An isoleucine, hydrophobic among acidic neighbors, lay on a helical face of the Clostridium immunity protein Imm6, the target of this antibody Fv. Structures and binding effects alike came from computation, not measurement.

Target sequence: MNTQDIIDFLEDNDISEIEELKSDDESIILKLYYDFDQDETSAARAYANEESDVEEDSDEWYRDWYLAYLYDIAKDTLEEILEEMNEEFNTSSLLKIIPDNASSSEYMKFAAIVCSEEYEEDLEEELNDYV

Starting heavy and light chains: VH: QVQLQESGPGLVAPSQSLSITCTVSGFSLTYRDVNWVRQPPGKGLEWLGMIWKDGDTAYNSALKSRLSISKDNSKSQVFLKMNSLHTDDTARYYCARSRIRSMAYWGQGTTVTVSS VL: DIVLTQSPASLSASVGETVTITCRASGNVSPYLAWYQQKQGKSPQLLVYYAFKLADGVPSRFSGSGSGTQYSLKINSLQPDDFGSYYCQHFKNLPTFGGGTKLEIK

A model of the two together, with the target as the first chain:
């Protein structure tokens, strides 16, 4: 498993900012950004306004509807990219959101662990140290 | 290139069992989920079931008691079995690969006729 | 289980017209709504995923919209190759297809 090959693959799939949090011979941990475009944020706003009973831009509206919608898109998209990566490099991976209190309307941050298929450690336990 | 191809028996008698094989190439079944979908003549698409990359399965609730999906990762094959056939099981049967909660790649389908 | 209802069941239109096909879900499926095109005698082809995103190679005259339980596929400036059947599909939990809309040349 080559860290630079992993990063190059992710950049080729439009992940614009990647930060290496840990890298050793058996696993790497990356910080990934998912940047929302206007179509995504417009769709999330429409969803939150049409499907909830709560006031637009309230804390509940934002947390439980707007960001929940965007999270589903970001997580599913990144997981698909990681599954393509895993097929290319014969790796295993796990993805978790990194909580953010200020700027998540424009992007979301995730931590990802990537390892060889033979790696037998608990990926979730290891990844939790970085979120 | 991602490809899927179905192979089935063509003609089957009522009350017998149907077996269809989906052979895939350009991707590995250890990383991808596969769905089964059918389409009766002149009618719409009906999802039958799926097998996830880890081997777990799920089925259309109306057909669950008659369906079984399995795979052989080393042969790049997914199998659909349907028991207790009726004439209204006559349809074109497709396998399709899941991506982004959608079916982006489809086989050409194989026609199965259930008739005495 | 979530049921998808498409309308209209059939639609006639001329080349160059703009048409809209609708899909109503019996429960919230956002954002997991897809659209497929199926030409006579061919396999379905993915057009739209996540309600509004175009699949690779799909012309920009196709567009999807909607959220929650109400969704639409819009086709601007119909071309001869656009005639056929259209299906919506949700994958909120397990996949389910709508009944289809047949788009015929007038």
């Amino acid at each position: 498993m080559n860290t630079q090959d992993i990063i190059d693959f992710l950049e080729d799939n439009d992940i614009s900012e990647i930060e290496e949090l840990k890298s050793d011979d058996e696993s790497i941990i990356l910080k990934l950004y998912y940047d929302f475009d206007q179509d995504e944020t417009s769709a999330a706003r429409a969803y939150a306004n049409e499907e909830s009973d709560v006031e637009e831009d309230s804390d509940e509206w934002y947390r439980d509807w707007y960001l929940a919608y965007l999270y589903d898109i970001a997580k599913d998209t990144l997981e698909e990219i990681l599954e393509e990566m895993n097929e290319e490099f014969n790796t295993s991976s796990l993805l978790k959101i990194i909580p953010d209190n200020a700027s998540s309307s424009e992007y979301m941050k995730f931590a990802a662990i990537v390892c060889s298929e033979e790696y037998e450690e608990d990926l979730e336990e290891e990844l939790n140290d970085y979120v | 290139q991602v490809q899927l191809q179905e192979s089935g028996p063509g003609l089957v008698a009522p009350s017998q069992s149907l077996s269809i094989t989906c052979t895939v190439s350009g991707f590995s079944l250890t990383y991808r989920d596969v769905n089964w979908v059918r389409q009766p003549p002149g009618k719409g698409l009906e999802w039958l079931g799926m097998i996830w990359k880890d081997g777990d399965t799920a089925y259309n609730s109306a057909l669950k008691s008659r369906l079984s999906i399995s795979k052989d990762n080393s042969k790049s094959q997914v199998f659909l079995k349907m028991n207790s056939l009726h004439t209204d099981d006559t349809a074109r049967y497709y396998c399709a690969r899941s991506r982004i909660r959608s079916m982006a790649y489809w086989g050409q389908g194989t026609t199965v006729t259930v008739s005495s | 289980d979530i049921v998808l209802t498409q309308s209209p069941a059939s639609l006639s239109a001329s080349v160059g017209e703009t048409v809209t096909i609708t899909c109503r879900a019996s429960g919230n499926v956002s954002p997991y709504l897809a659209w497929y095109q199926q030409k006579q005698g061919k396999s379905p082809q993915l057009l739209v995923y996540y309600a509004f995103k175009l699949a690779d190679g799909v012309p920009s005259r196709f567009s999807g919209s909607g959220s929650g339980t109400q969704y639409s596929l819009k086709i601007n400036s119909l071309q001869p190759d656009d005639f056929g059947s259209y299906y919506c599909q949700h994958f909120k939990n397990l996949p389910t297809f709508g009944g289809g809309t047949k788009l015929e040349i007038k």

Numbering is sequential along each chain; residues marked heavy or light belong to the antibody. The light chain covered target Ile73 and the nearby Tyr47 and Tyr69, while the heavy chain faced an acidic stretch from target Asp76 to Glu87. Each trial was compared with the parent sequence, the best design up to that point.

Light Y50I, in CDR-L2, was predicted to be strongly deleterious. The tyrosine had packed against target Ile73, and with isoleucine no reliable complex emerged. A shorter, branched side chain probably could not replace the flat ring.

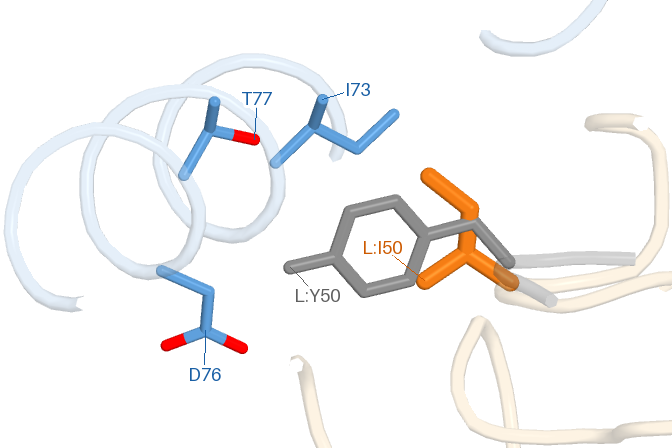
Light Y50I is shown with the old side chain in gray, the new one in orange, and target Ile73, Asp76 and Thr77 in blue. Dashes in these pictures mark polar contacts in a single prediction; the text counts only contacts that most of the models share.

Light S30A, in CDR-L1, was favored by the calculation and entered the parent sequence. Alanine lay against target Tyr47 and Tyr69, just as serine had. Dropping a hydroxyl that had no hydrogen bond to the target may have better suited these aromatic surroundings.

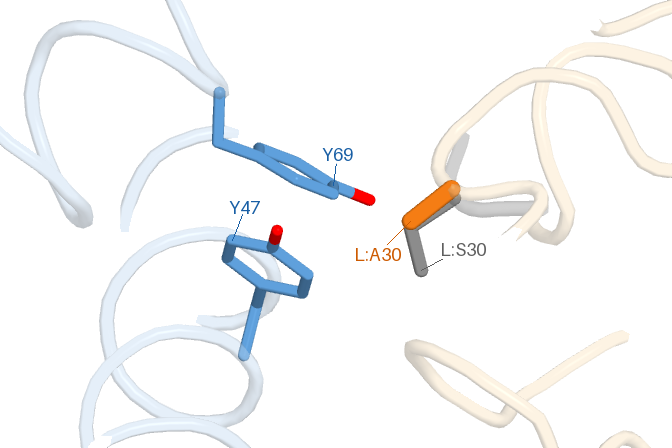
Light S30A is shown with target Tyr47 and Tyr69.

Light P31F+F91Y was far inferior by the score. Light Pro31 had nestled against target Tyr69, Asp72 and Ile73, whereas light Phe91, in CDR-L3, had made no lasting target contact. The variant could not be placed with confidence. Crowding at the proline's position was plausible, but the substitutions were not separated.

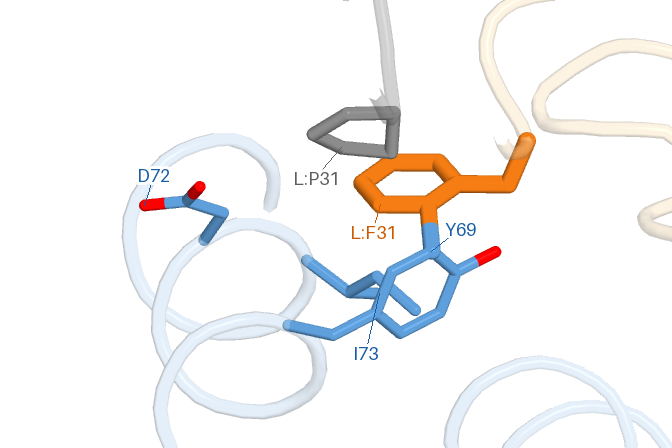
Light P31F is shown with target Tyr69, Asp72 and Ile73.

For light A30G, the predicted effect was negative. Glycine only grazed target Tyr47 and Tyr69. Light Asn28 gained packing on target Tyr47, and light Thr69 a backbone hydrogen bond to target Glu51, but these apparently did not make up for the missing methyl group.

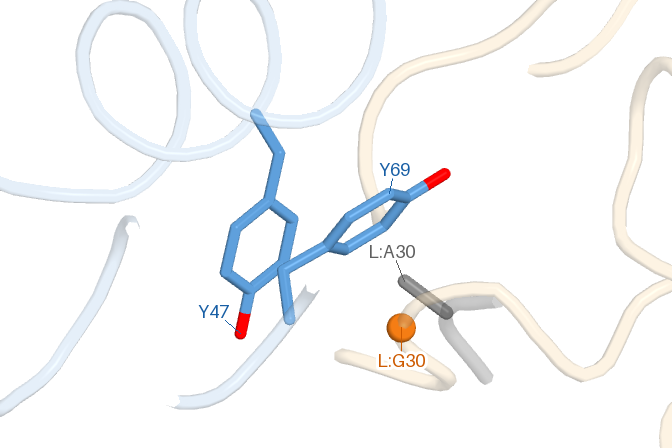
Light A30G is shown with target Tyr47 and Tyr69.

Light A30Q was predicted to bind much more weakly. Alanine's fit against the target tyrosines gave way to an uncertain binding mode. Glutamine is longer and polar, which suggested that this spot had room for a methyl group and little more.

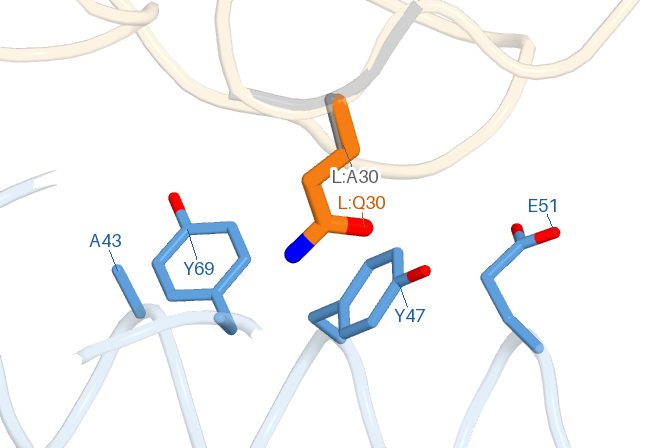
Light A30Q, laid onto the parent's pose, is shown with target Ala43, Tyr47, Glu51 and Tyr69.

The calculation strongly disfavored light P31I. No dependable pose remained to show whether isoleucine could take over the packing on target Tyr69, Asp72 and Ile73. Hydrophobicity alone seemed insufficient; proline's compact ring also restrains the backbone.

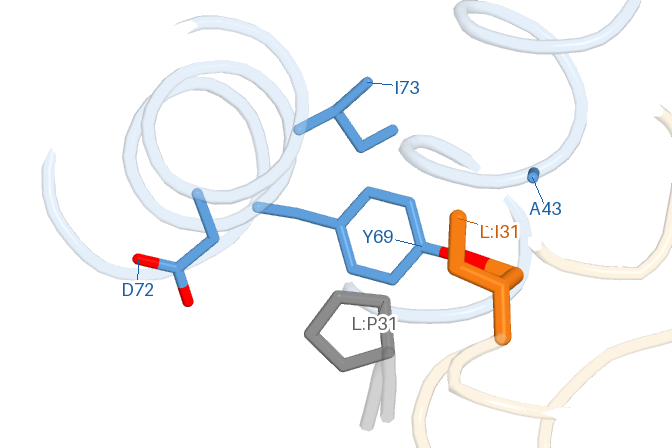
Light P31I is shown with target Ala43, Tyr69, Asp72 and Ile73.

Light P31G was predicted to be highly deleterious, again without a credible complex. Glycine removed both the ring that had touched the target and its restraint on the loop. Since smaller and larger replacements both fared badly, proline's particular shape probably mattered.

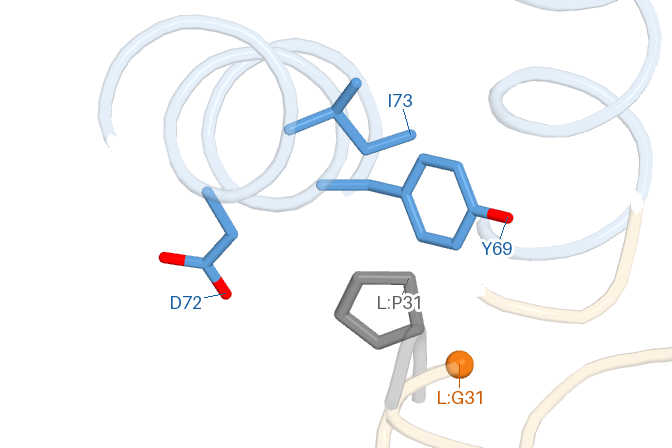
Light P31G, overlaid on the parent's pose, is shown with target Tyr69, Asp72 and Ile73.

Heavy Y31R+I100Y was superior by the score and became the parent sequence. In CDR-H1, heavy Tyr31 had packed on target Asn86 and Glu87 and hydrogen-bonded to Asn90 and Glu117. Arginine kept that packing, but its polar contacts were salt bridges to target Glu83 and Glu117 and a hydrogen bond to the backbone of Thr91, a natural match for an acidic surface.

In CDR-H3, heavy Ile100 had rested on target Glu80; tyrosine also reached target Thr77 and added a backbone hydrogen bond to Glu80. Meanwhile, heavy Ser28 lost its backbone hydrogen bond to target Glu87, and heavy Arg99 its salt bridge to Glu80. This trial alone could not apportion the gain.

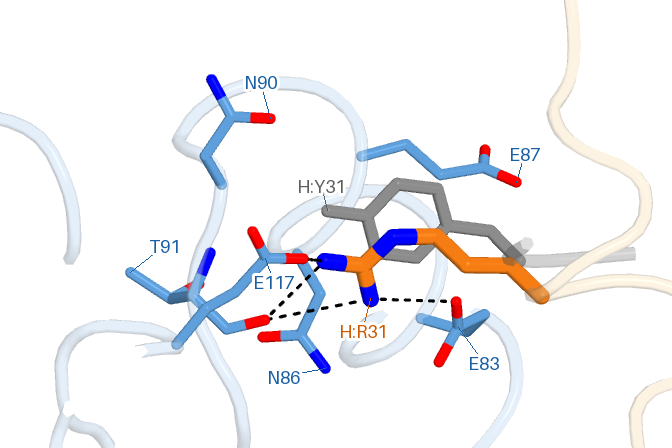
Heavy Y31R is shown with target Glu83, Asn86, Glu87, Asn90, Thr91 and Glu117.

Heavy Y100A was predicted to bind more weakly. Alanine scarcely reached target Glu80, and the packing on Thr77 and the backbone hydrogen bond were gone. The position appeared to need enough bulk to meet the helix.

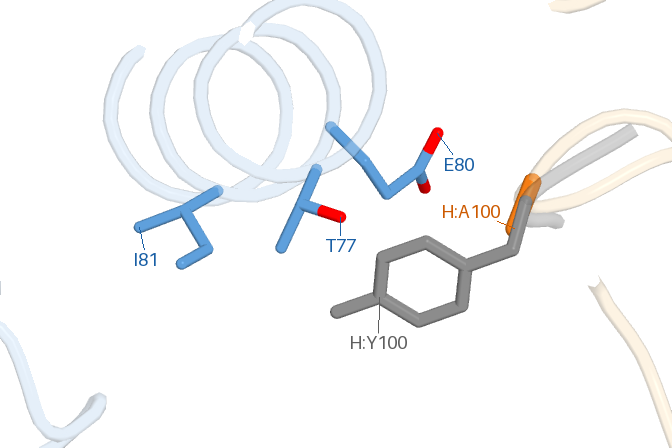
Heavy Y100A is shown with target Thr77, Glu80 and Ile81.

Heavy R99N + light P31A had a strongly negative predicted effect, and its placement was unreliable. Heavy Arg99 had packed on target Glu80 and formed a salt bridge with Glu84, which neutral asparagine could not reproduce. Alanine removed the proline ring beside target Ile73. Either loss could have been responsible.

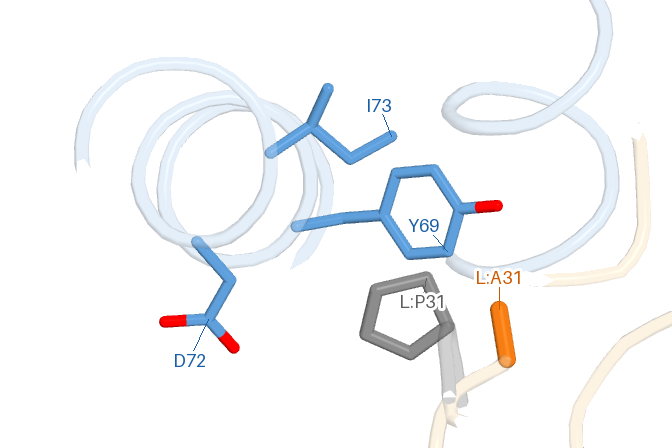
Light P31A, laid onto the parent's pose, is shown with target Tyr69, Asp72 and Ile73.

Heavy Y100I + light A30I was sharply disfavored by the calculation, leaving no trustworthy pose. It removed the ring lying on target Thr77 and Glu80 and put a branched side chain where alanine had met target Tyr47 and Tyr69. The earlier glutamine result hinted at crowding there, although the pair alone could not establish it.

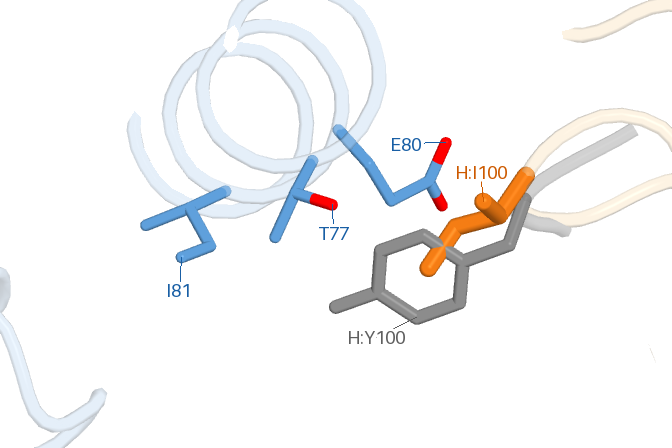
Heavy Y100I is shown with target Thr77, Glu80 and Ile81.

Light Y50F was predicted to be beneficial and was carried into the parent sequence. Phenylalanine packed on target Ile73 as tyrosine had, so the contacts did not explain the gain. Perhaps the ring supplied the fit while the hydroxyl was costly to bury.

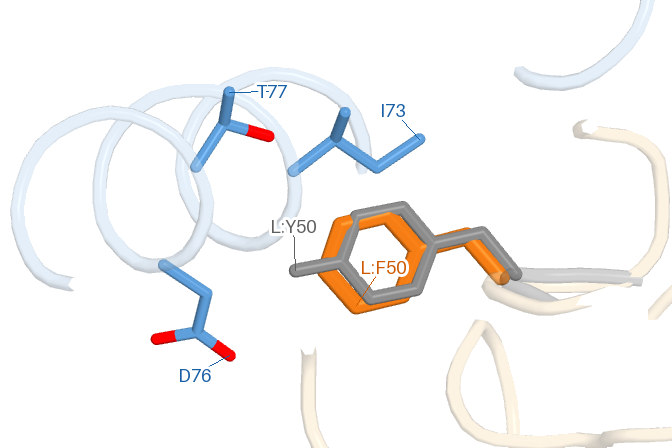
Light Y50F is shown with target Ile73, Asp76 and Thr77.

Heavy R32N + light F50D was predicted to bind far more weakly and gave no convincing complex. Heavy Arg32, in CDR-H1, had formed salt bridges with target Glu80 and Glu87 and packed on Glu83. Asparagine removed its charge, while aspartate replaced the ring on target Ile73 with a negative charge near an acidic surface. Both looked unsuitable, but neither was tested alone.

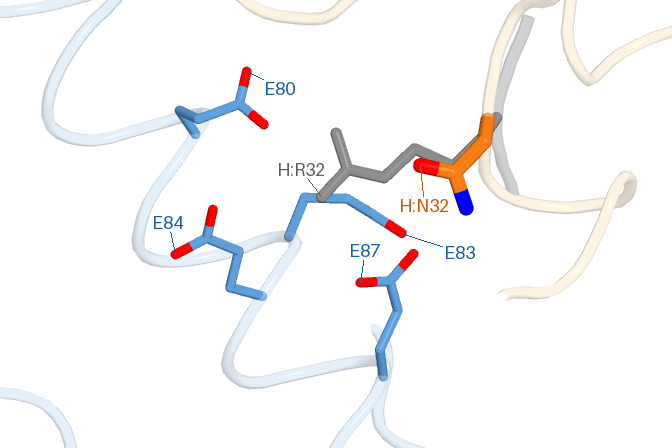
Heavy R32N, overlaid on the parent's pose, is shown with target Glu80, Glu83, Glu84 and Glu87.

Heavy F27D, in CDR-H1, was inferior by the score. Phenylalanine had only brushed target Glu87, and aspartate brought a like charge close to it, probably causing repulsion. Heavy Arg97 gained a salt bridge to target Glu80, but heavy Tyr100 lost its backbone hydrogen bond there.

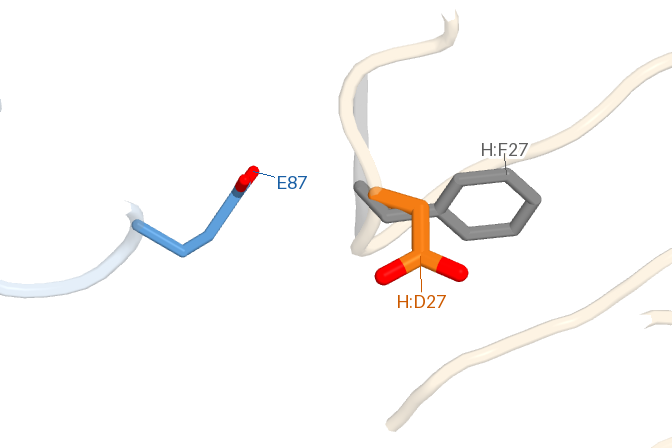
Heavy F27D is shown with target Glu87.

Heavy Y100I was predicted to be neutral, and the parent sequence kept its tyrosine. Isoleucine still packed on target Glu80 but lost the Thr77 contact and the backbone hydrogen bond. In possible compensation, heavy Arg99 regained its salt bridge to target Glu80 and heavy Arg31 packed on Glu83. This reversion suggested that heavy Y31R had supplied most of its pair's gain, and that light A30I had caused most of its pair's loss.

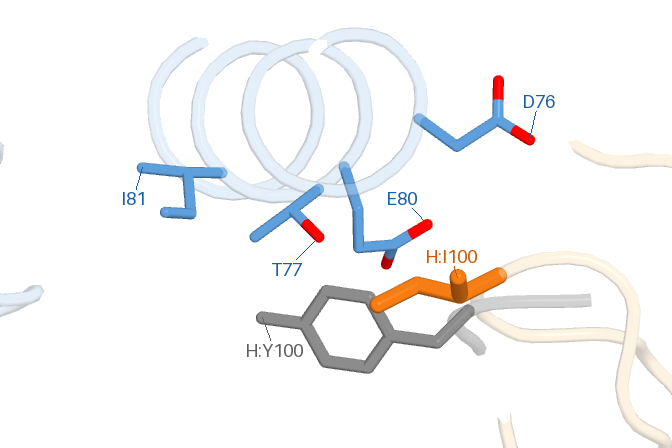
Heavy Y100I is shown with target Asp76, Thr77, Glu80 and Ile81.

The best design combined heavy Y31R+I100Y with light S30A+Y50F. It was far superior to the start by the score, and its interface was predicted with confidence.

Final heavy and light chains: VH: QVQLQESGPGLVAPSQSLSITCTVSGFSLTRRDVNWVRQPPGKGLEWLGMIWKDGDTAYNSALKSRLSISKDNSKSQVFLKMNSLHTDDTARYYCARSRYRSMAYWGQGTTVTVSS VL: DIVLTQSPASLSASVGETVTITCRASGNVAPYLAWYQQKQGKSPQLLVYFAFKLADGVPSRFSGSGSGTQYSLKINSLQPDDFGSYYCQHFKNLPTFGGGTKLEIK

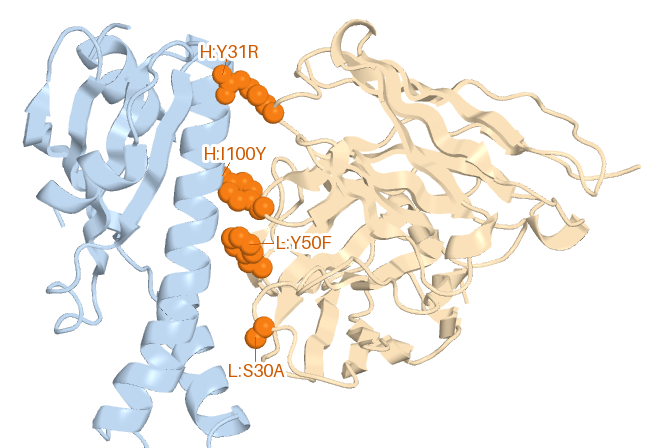
The final complex is shown with the target in pale blue, the antibody in pale orange, and side chains that differ from the start as orange spheres.

Overall, the predictions favored positive charge along the target's acidic helix: heavy Arg31 at Glu83 and nearby Glu117, heavy Arg32 at Glu80 and Glu87, and heavy Arg99 at Glu84. Heavy Arg101 at target Asp76 and light Lys53 at target Glu40 fitted this pattern, though neither was varied. Heavy position 100 did best with a sizable side chain, tyrosine or isoleucine, against target Glu80.

Around target Tyr47, Tyr69 and Ile73, the predictions favored closely fitting nonpolar groups: alanine at light 30, proline at light 31 and phenylalanine at light 50, alongside the untested light Tyr32 and Phe52. They argued against enlarging light 30 or reducing it to glycine, replacing the proline, losing the ring at light 50, and bringing negative charge near the target's glutamates.